An arginine projects from a helix of the target, a Schlafen AlbA-2 domain-containing protein, beside a patch of nonpolar side chains and a lysine-bearing loop. An 85-residue minibinder is modelled against this site.

Target sequence: MDQKQLLEIIEEGESEGAEFKKSTAQLEKGLRAICAFLNHKGGAVYFGIDNKTLVGQQVSDPTLRSISQKVRQKIKPEITPEITVHGDGREKIIKVAGF

Starting binder: MRFWYLEIDGVPELPPPPGVSEEIAEEFRRRQAELFRRALAARTPEERRRAMRELAELYERIKGPSDREKIAAYREAIRDLLERD

All structures and binding outcomes here are computed predictions, not measurements. Each trial alters the parent, the best design so far, and replacements carry forward only where stated.

## Trial 1

Binder Glu13 forms a salt bridge with that arginine, target Arg32. What does E13R do?

Prediction: The variant is predicted to bind far worse. Arg13 holds no steady contact, probably because attraction to Arg32 becomes repulsion.

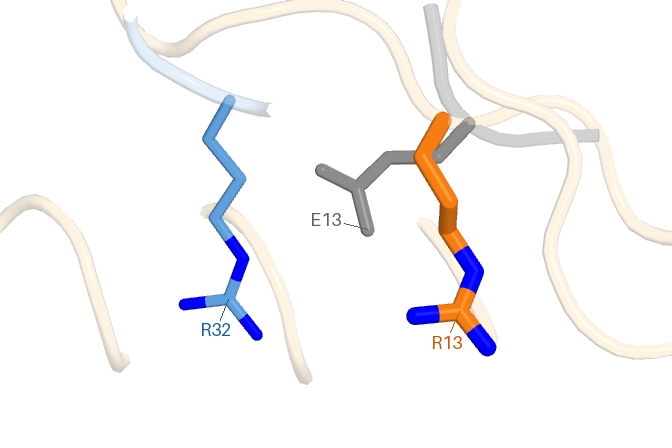
E13R near target Arg32, with the old side chain gray, the new one orange and target residues blue. Only one of the repeated predictions is pictured each time, with dashes for its possible hydrogen bonds; the text goes by what most predictions agree on, which may be fewer bonds.

## Trial 2

Binder Glu13 also rests against target Arg32. How does the nonpolar replacement E13L fare?

Prediction: It is predicted to bind far worse. Leu13 only grazes Arg32, apparently too little to make up for the salt bridge.

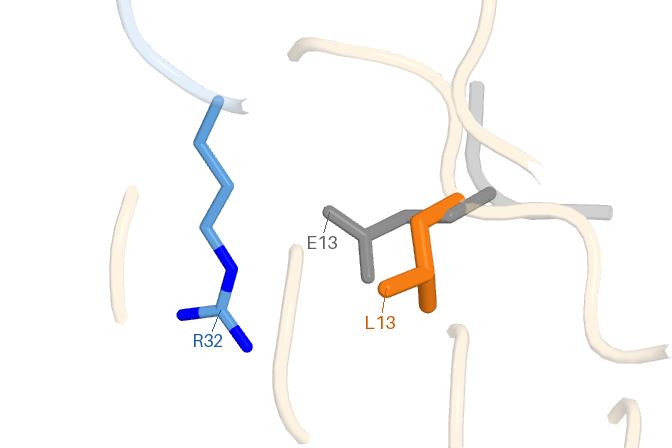
E13L beside target Arg32.

## Trial 3

Binder loop residue Phe3 brushes target Asn39, Lys76 and Pro77. What follows from F3H?

Prediction: This design is predicted to bind worse. His3 settles against Asn39 and other contacts form, while binder Leu6 loses target Lys74. These mixed changes offer no clear explanation.

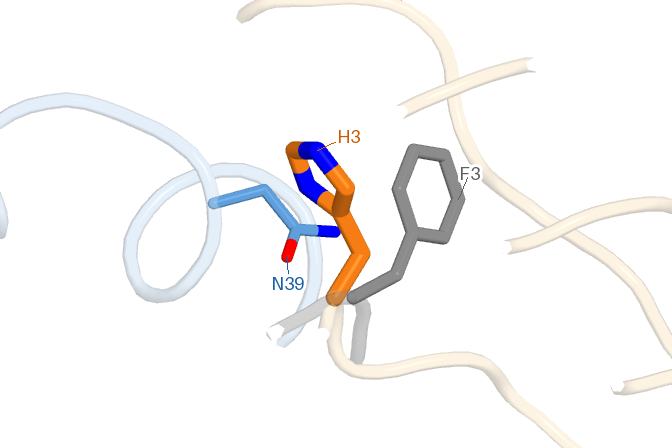
F3H with target Asn39.

## Trial 4

Binder loop residue Tyr5 lies against target Lys76, and their backbones share a hydrogen bond. What about Y5E?

Prediction: The variant is predicted to bind far worse. No reliable bound arrangement emerges, so the cause is unclear, but a nearby lysine does not guarantee that an acid fits.

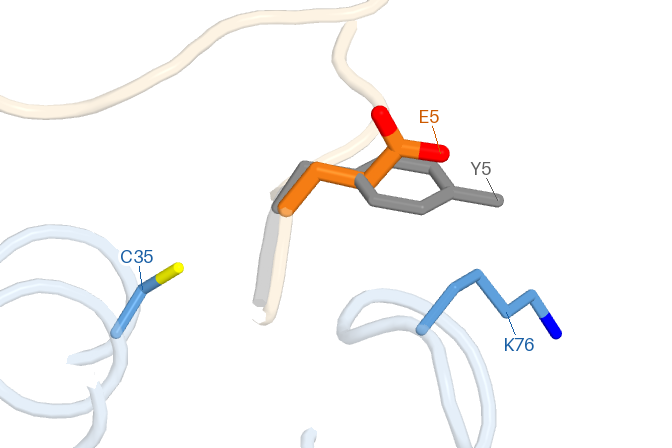
Y5E with target Cys35 and Lys76.

## Trial 5

Lys70, in the binder's third helix, just reaches target Asn39. What is the effect of K70L?

Prediction: The design is predicted to bind better and becomes the parent. Leu70 has no steady target contact, but binder Glu7 now meets target Lys76, and binder Ile8 meets target Glu28. Removing a positive charge near a basic surface may help indirectly.

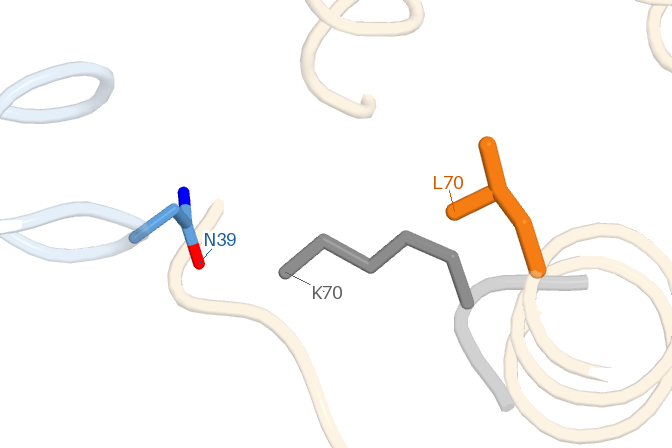
K70L near target Asn39.

## Trial 6

Binder Arg75, in the same helix, has no lasting target contact. Does R75L matter?

Prediction: It is predicted to bind far worse. Leu75 also stays off the target, while binder Trp4 loses target Ile79, hinting at an indirect shift in this parent's fit.

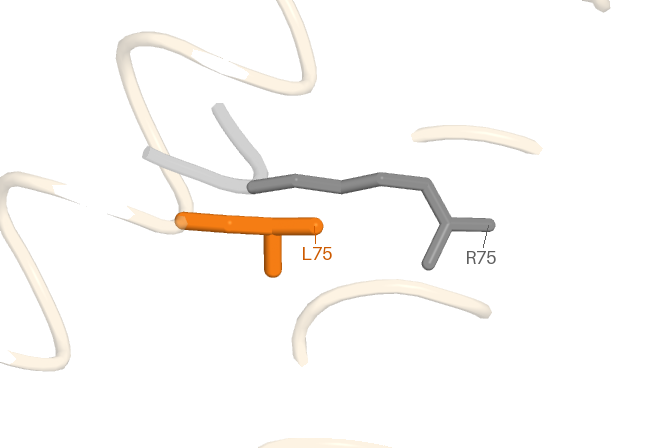
R75L, with no target residue close enough to draw.

## Trial 7

Binder Tyr5 contacts target Lys76, and binder loop residue Pro15 grazes target Asn39. How does Y5F+P15T compare?

Prediction: The pair is predicted to bind far worse. Phe5 keeps tyrosine's contacts, and Thr15 skims target Arg32, Cys35, Ala36 and Asn39. Losing either the hydroxyl or proline's rigidity could be responsible.

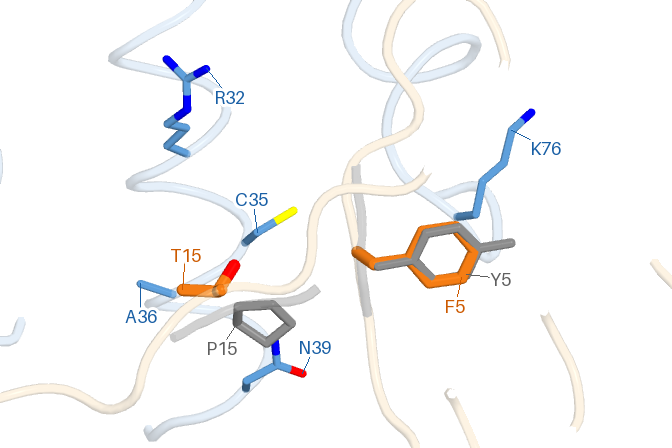
Y5F+P15T with target Arg32, Cys35, Ala36, Asn39 and Lys76.

## Trial 8

Leu6, on the binder's first strand, nestles against target Leu31, Arg32 and Ile75. What happens with L6R?

Prediction: This variant is predicted to bind far worse. It cannot be placed with confidence, plausibly because a positive charge suits neither the nonpolar patch nor Arg32.

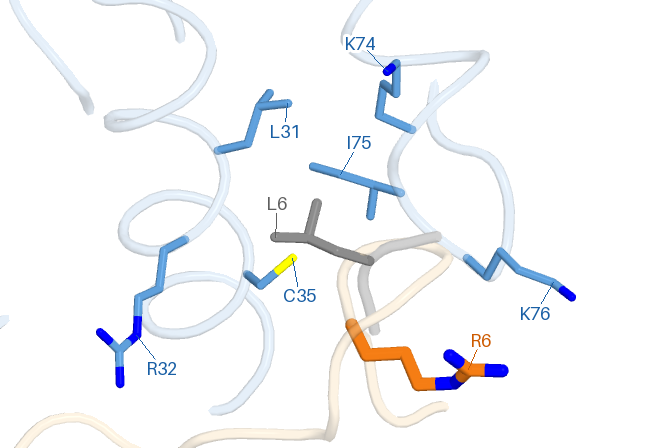
L6R among target Leu31, Arg32, Cys35 and Ile75.

## Trial 9

With binder Leu6 on that patch and Glu13 paired with target Arg32, what does L6W+E13K bring?

Prediction: The combination is predicted to bind far worse. Trp6 still covers the patch, but binder Lys13 and Arg29 both lack contact with Arg32. Charge reversal is a likely contributor, as with E13R, and tryptophan's own effect is unresolved.

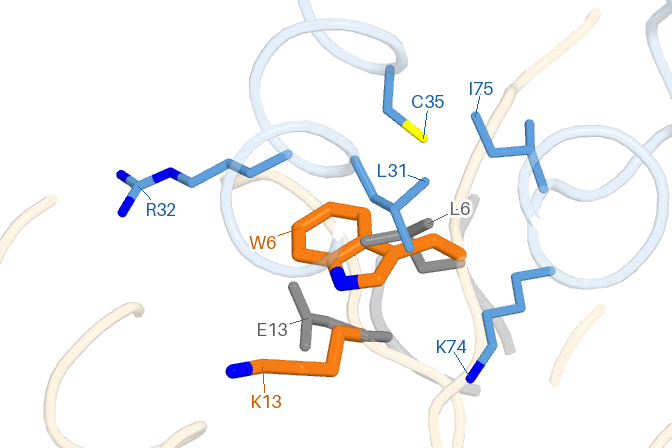
L6W+E13K with target Leu31, Arg32, Cys35, Lys74 and Ile75.

## Trial 10

Y5H changes the binder ring lying against target Lys76. What is the result?

Prediction: The design is predicted to bind worse. His5 keeps the contacts and adds a hydrogen bond to the Lys76 backbone, yet binder Ile8 leaves target Glu28. The added bond may not offset the altered fit.

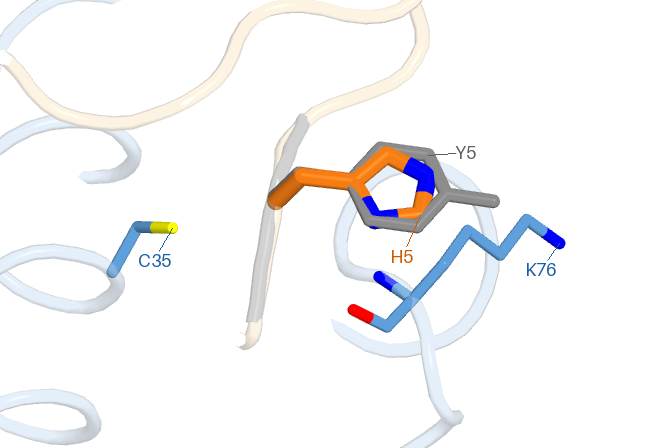
Y5H with target Cys35 and Lys76.

## Trial 11

Neither Lys63 in a binder loop nor Tyr74 in its third helix steadily touches the target. What does K63F+Y74F do?

Prediction: The pair is predicted to bind better, and both replacements carry forward. Neither phenylalanine engages the target, but binder Pro15 gains target Arg32 and Cys35, and binder Leu6 trades target Ile75 for Cys35. Changed packing within the binder may explain this, though neither replacement can be credited alone.

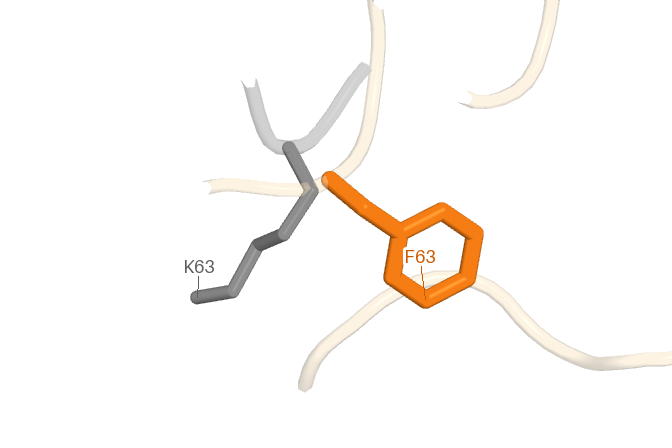
K63F, with the old binder laid onto the new pose and no target residue near enough to draw.

## Trial 12

Binder Glu13 still forms its salt bridge with target Arg32. How does E13M fare?

Prediction: It is predicted to bind about as well as the parent, which stays. Met13 has no steady contact, but binder Glu22 now pairs with Arg32, possibly compensating.

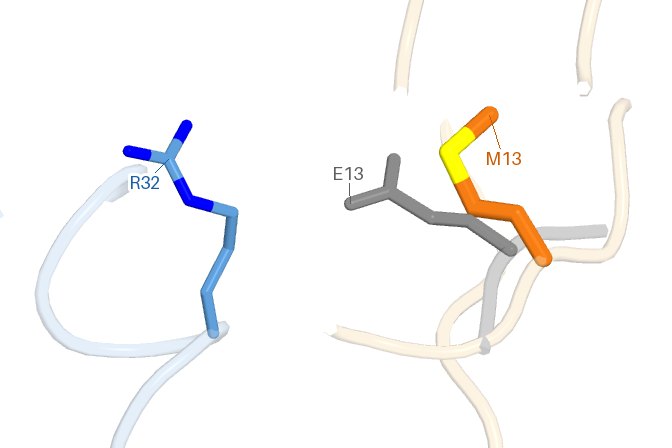
E13M near target Arg32.

## Trial 13

Binder Tyr5 both leans on target Lys76 and bonds to its backbone. What follows from Y5Q?

Prediction: The variant is predicted to bind worse. Gln5 retains the backbone bond without the packing, a loss that may contribute but need not be decisive.

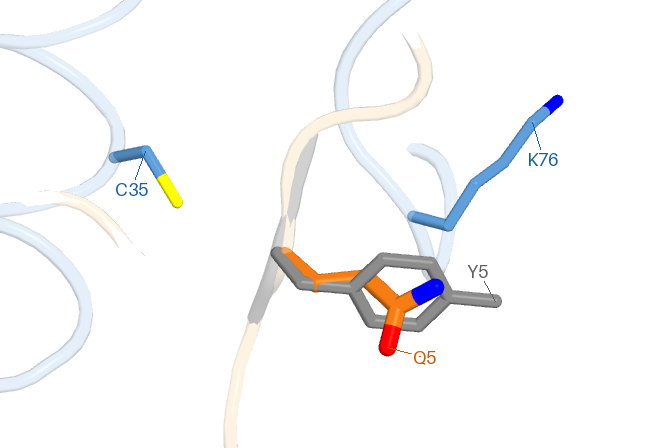
Y5Q with target Cys35 and Lys76.

## Trial 14

Binder strand residue Glu7 shares a backbone hydrogen bond with target Lys74 and touches target Lys76. Binder loop residue Leu14 brushes target Asn39. What about E7K+L14Y?

Prediction: This design is predicted to bind far worse. Lys7 keeps both contacts, Tyr14 makes no steady one, and binder Ile8, Pro15 and Pro18 lose contacts. A positive charge beside target lysines may be costly, but the replacements are not tested separately.

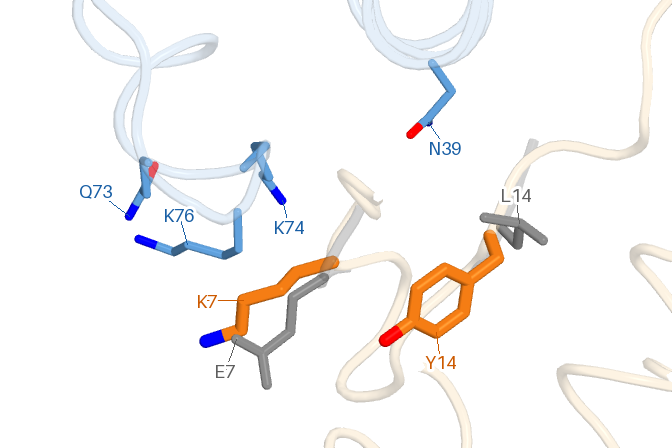
E7K+L14Y with target Asn39, Gln73, Lys74 and Lys76.

## Trial 15

In the current parent, binder Leu70 rests on target Asn39. What does L70D change?

Prediction: The result is predicted to bind worse. Asp70 loses that contact, and binder Pro15 and Pro18 shed some packing. A short, charged side chain probably supports this edge less well.

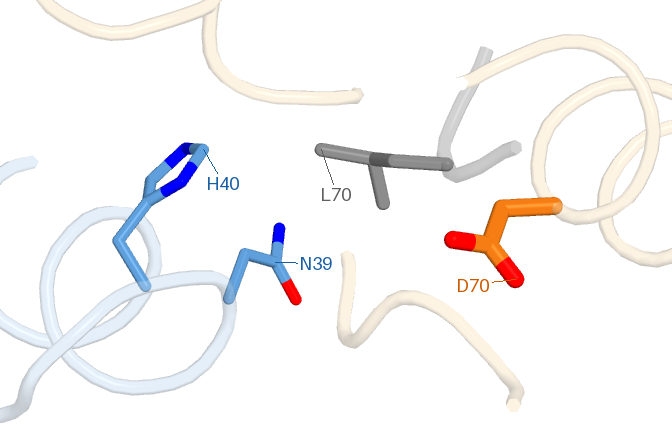
L70D near target Asn39 and His40.

## Trial 16

Y5N puts a small amide where binder Tyr5 meets target Lys76. How does it compare?

Prediction: It is predicted to bind about equally well, and the parent stays. Like glutamine, Asn5 keeps only the backbone bond, so ring packing appears dispensable. The contacts do not explain why the two amides differ.

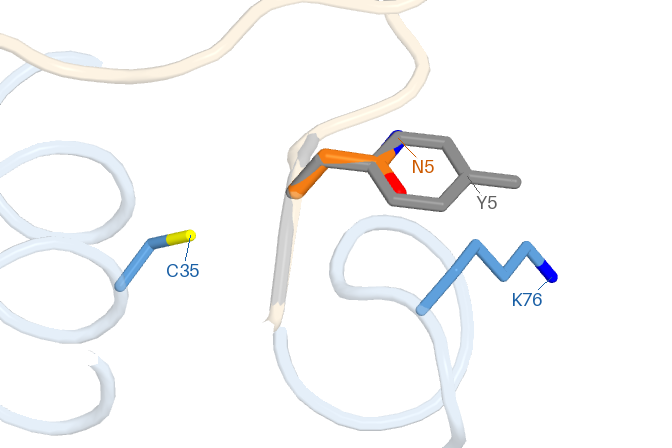
Y5N with target Cys35 and Lys76.

## Trial 17

Binder Arg75 still lacks a steady target contact. What does R75L do in a parent carrying K63F+Y74F?

Prediction: Here it is predicted to bind better, and it is kept. Leu75 stays off the target, while binder Leu6 regains target Ile75. The two phenylalanines may give leucine more suitable surroundings than it has in trial 6.

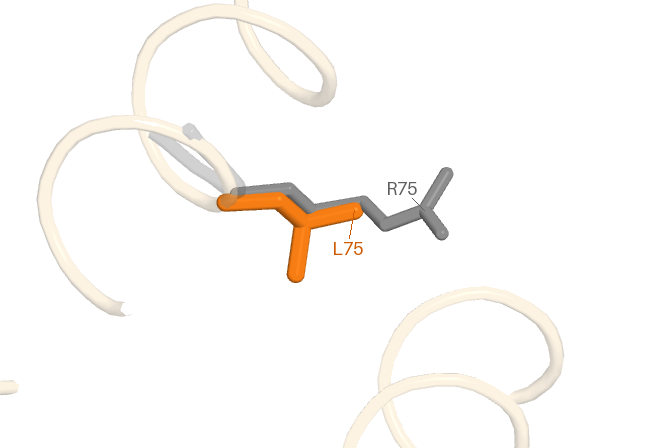
R75L, with no target residue within drawing range.

## The resulting design

The best design carries K63F+K70L+Y74F+R75L. It is predicted to bind far better than the start, with a confidently modelled interface.

Final binder: MRFWYLEIDGVPELPPPPGVSEEIAEEFRRRQAELFRRALAARTPEERRRAMRELAELYERIFGPSDRELIAAFLEAIRDLLERD

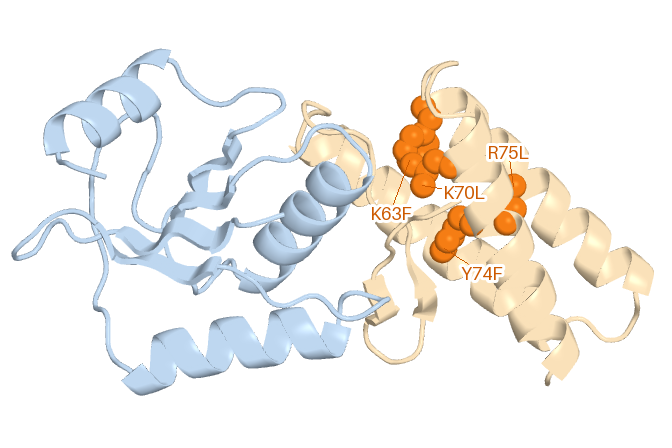
The final complex, with the target pale blue, the binder pale orange and side chains that differ from the start as orange spheres.

## What this target wants

The predictions favor nonpolar anchors around backbone pairing. Binder Trp4, never replaced, lies against target Leu38, Ile75, Lys76, Pro77 and Ile79, and binder Leu6 covers target Leu31, Arg32, Cys35 and Ile75. Binder positions 5 and 7 bond to the backbones of target Lys76 and Lys74. Tyrosine or asparagine suits position 5, and glutamate remains at 7.

Target Arg32 appears to want an acidic partner, normally binder Glu13. Binder Pro15, Pro17 and Pro18 extend the packing toward target His40, and binder Glu22 forms salt bridges with target Lys21 and Lys29.

The predicted gains come from hydrophobic replacements outside the central contacts: leucine at binder position 70, phenylalanines at 63 and 74 together, and leucine at 75 only once that pair is present. The predictions disfavor positive charge at binder positions 6, 13 and possibly 7, aspartate at 70, histidine at 3, and glutamate, histidine or glutamine at 5.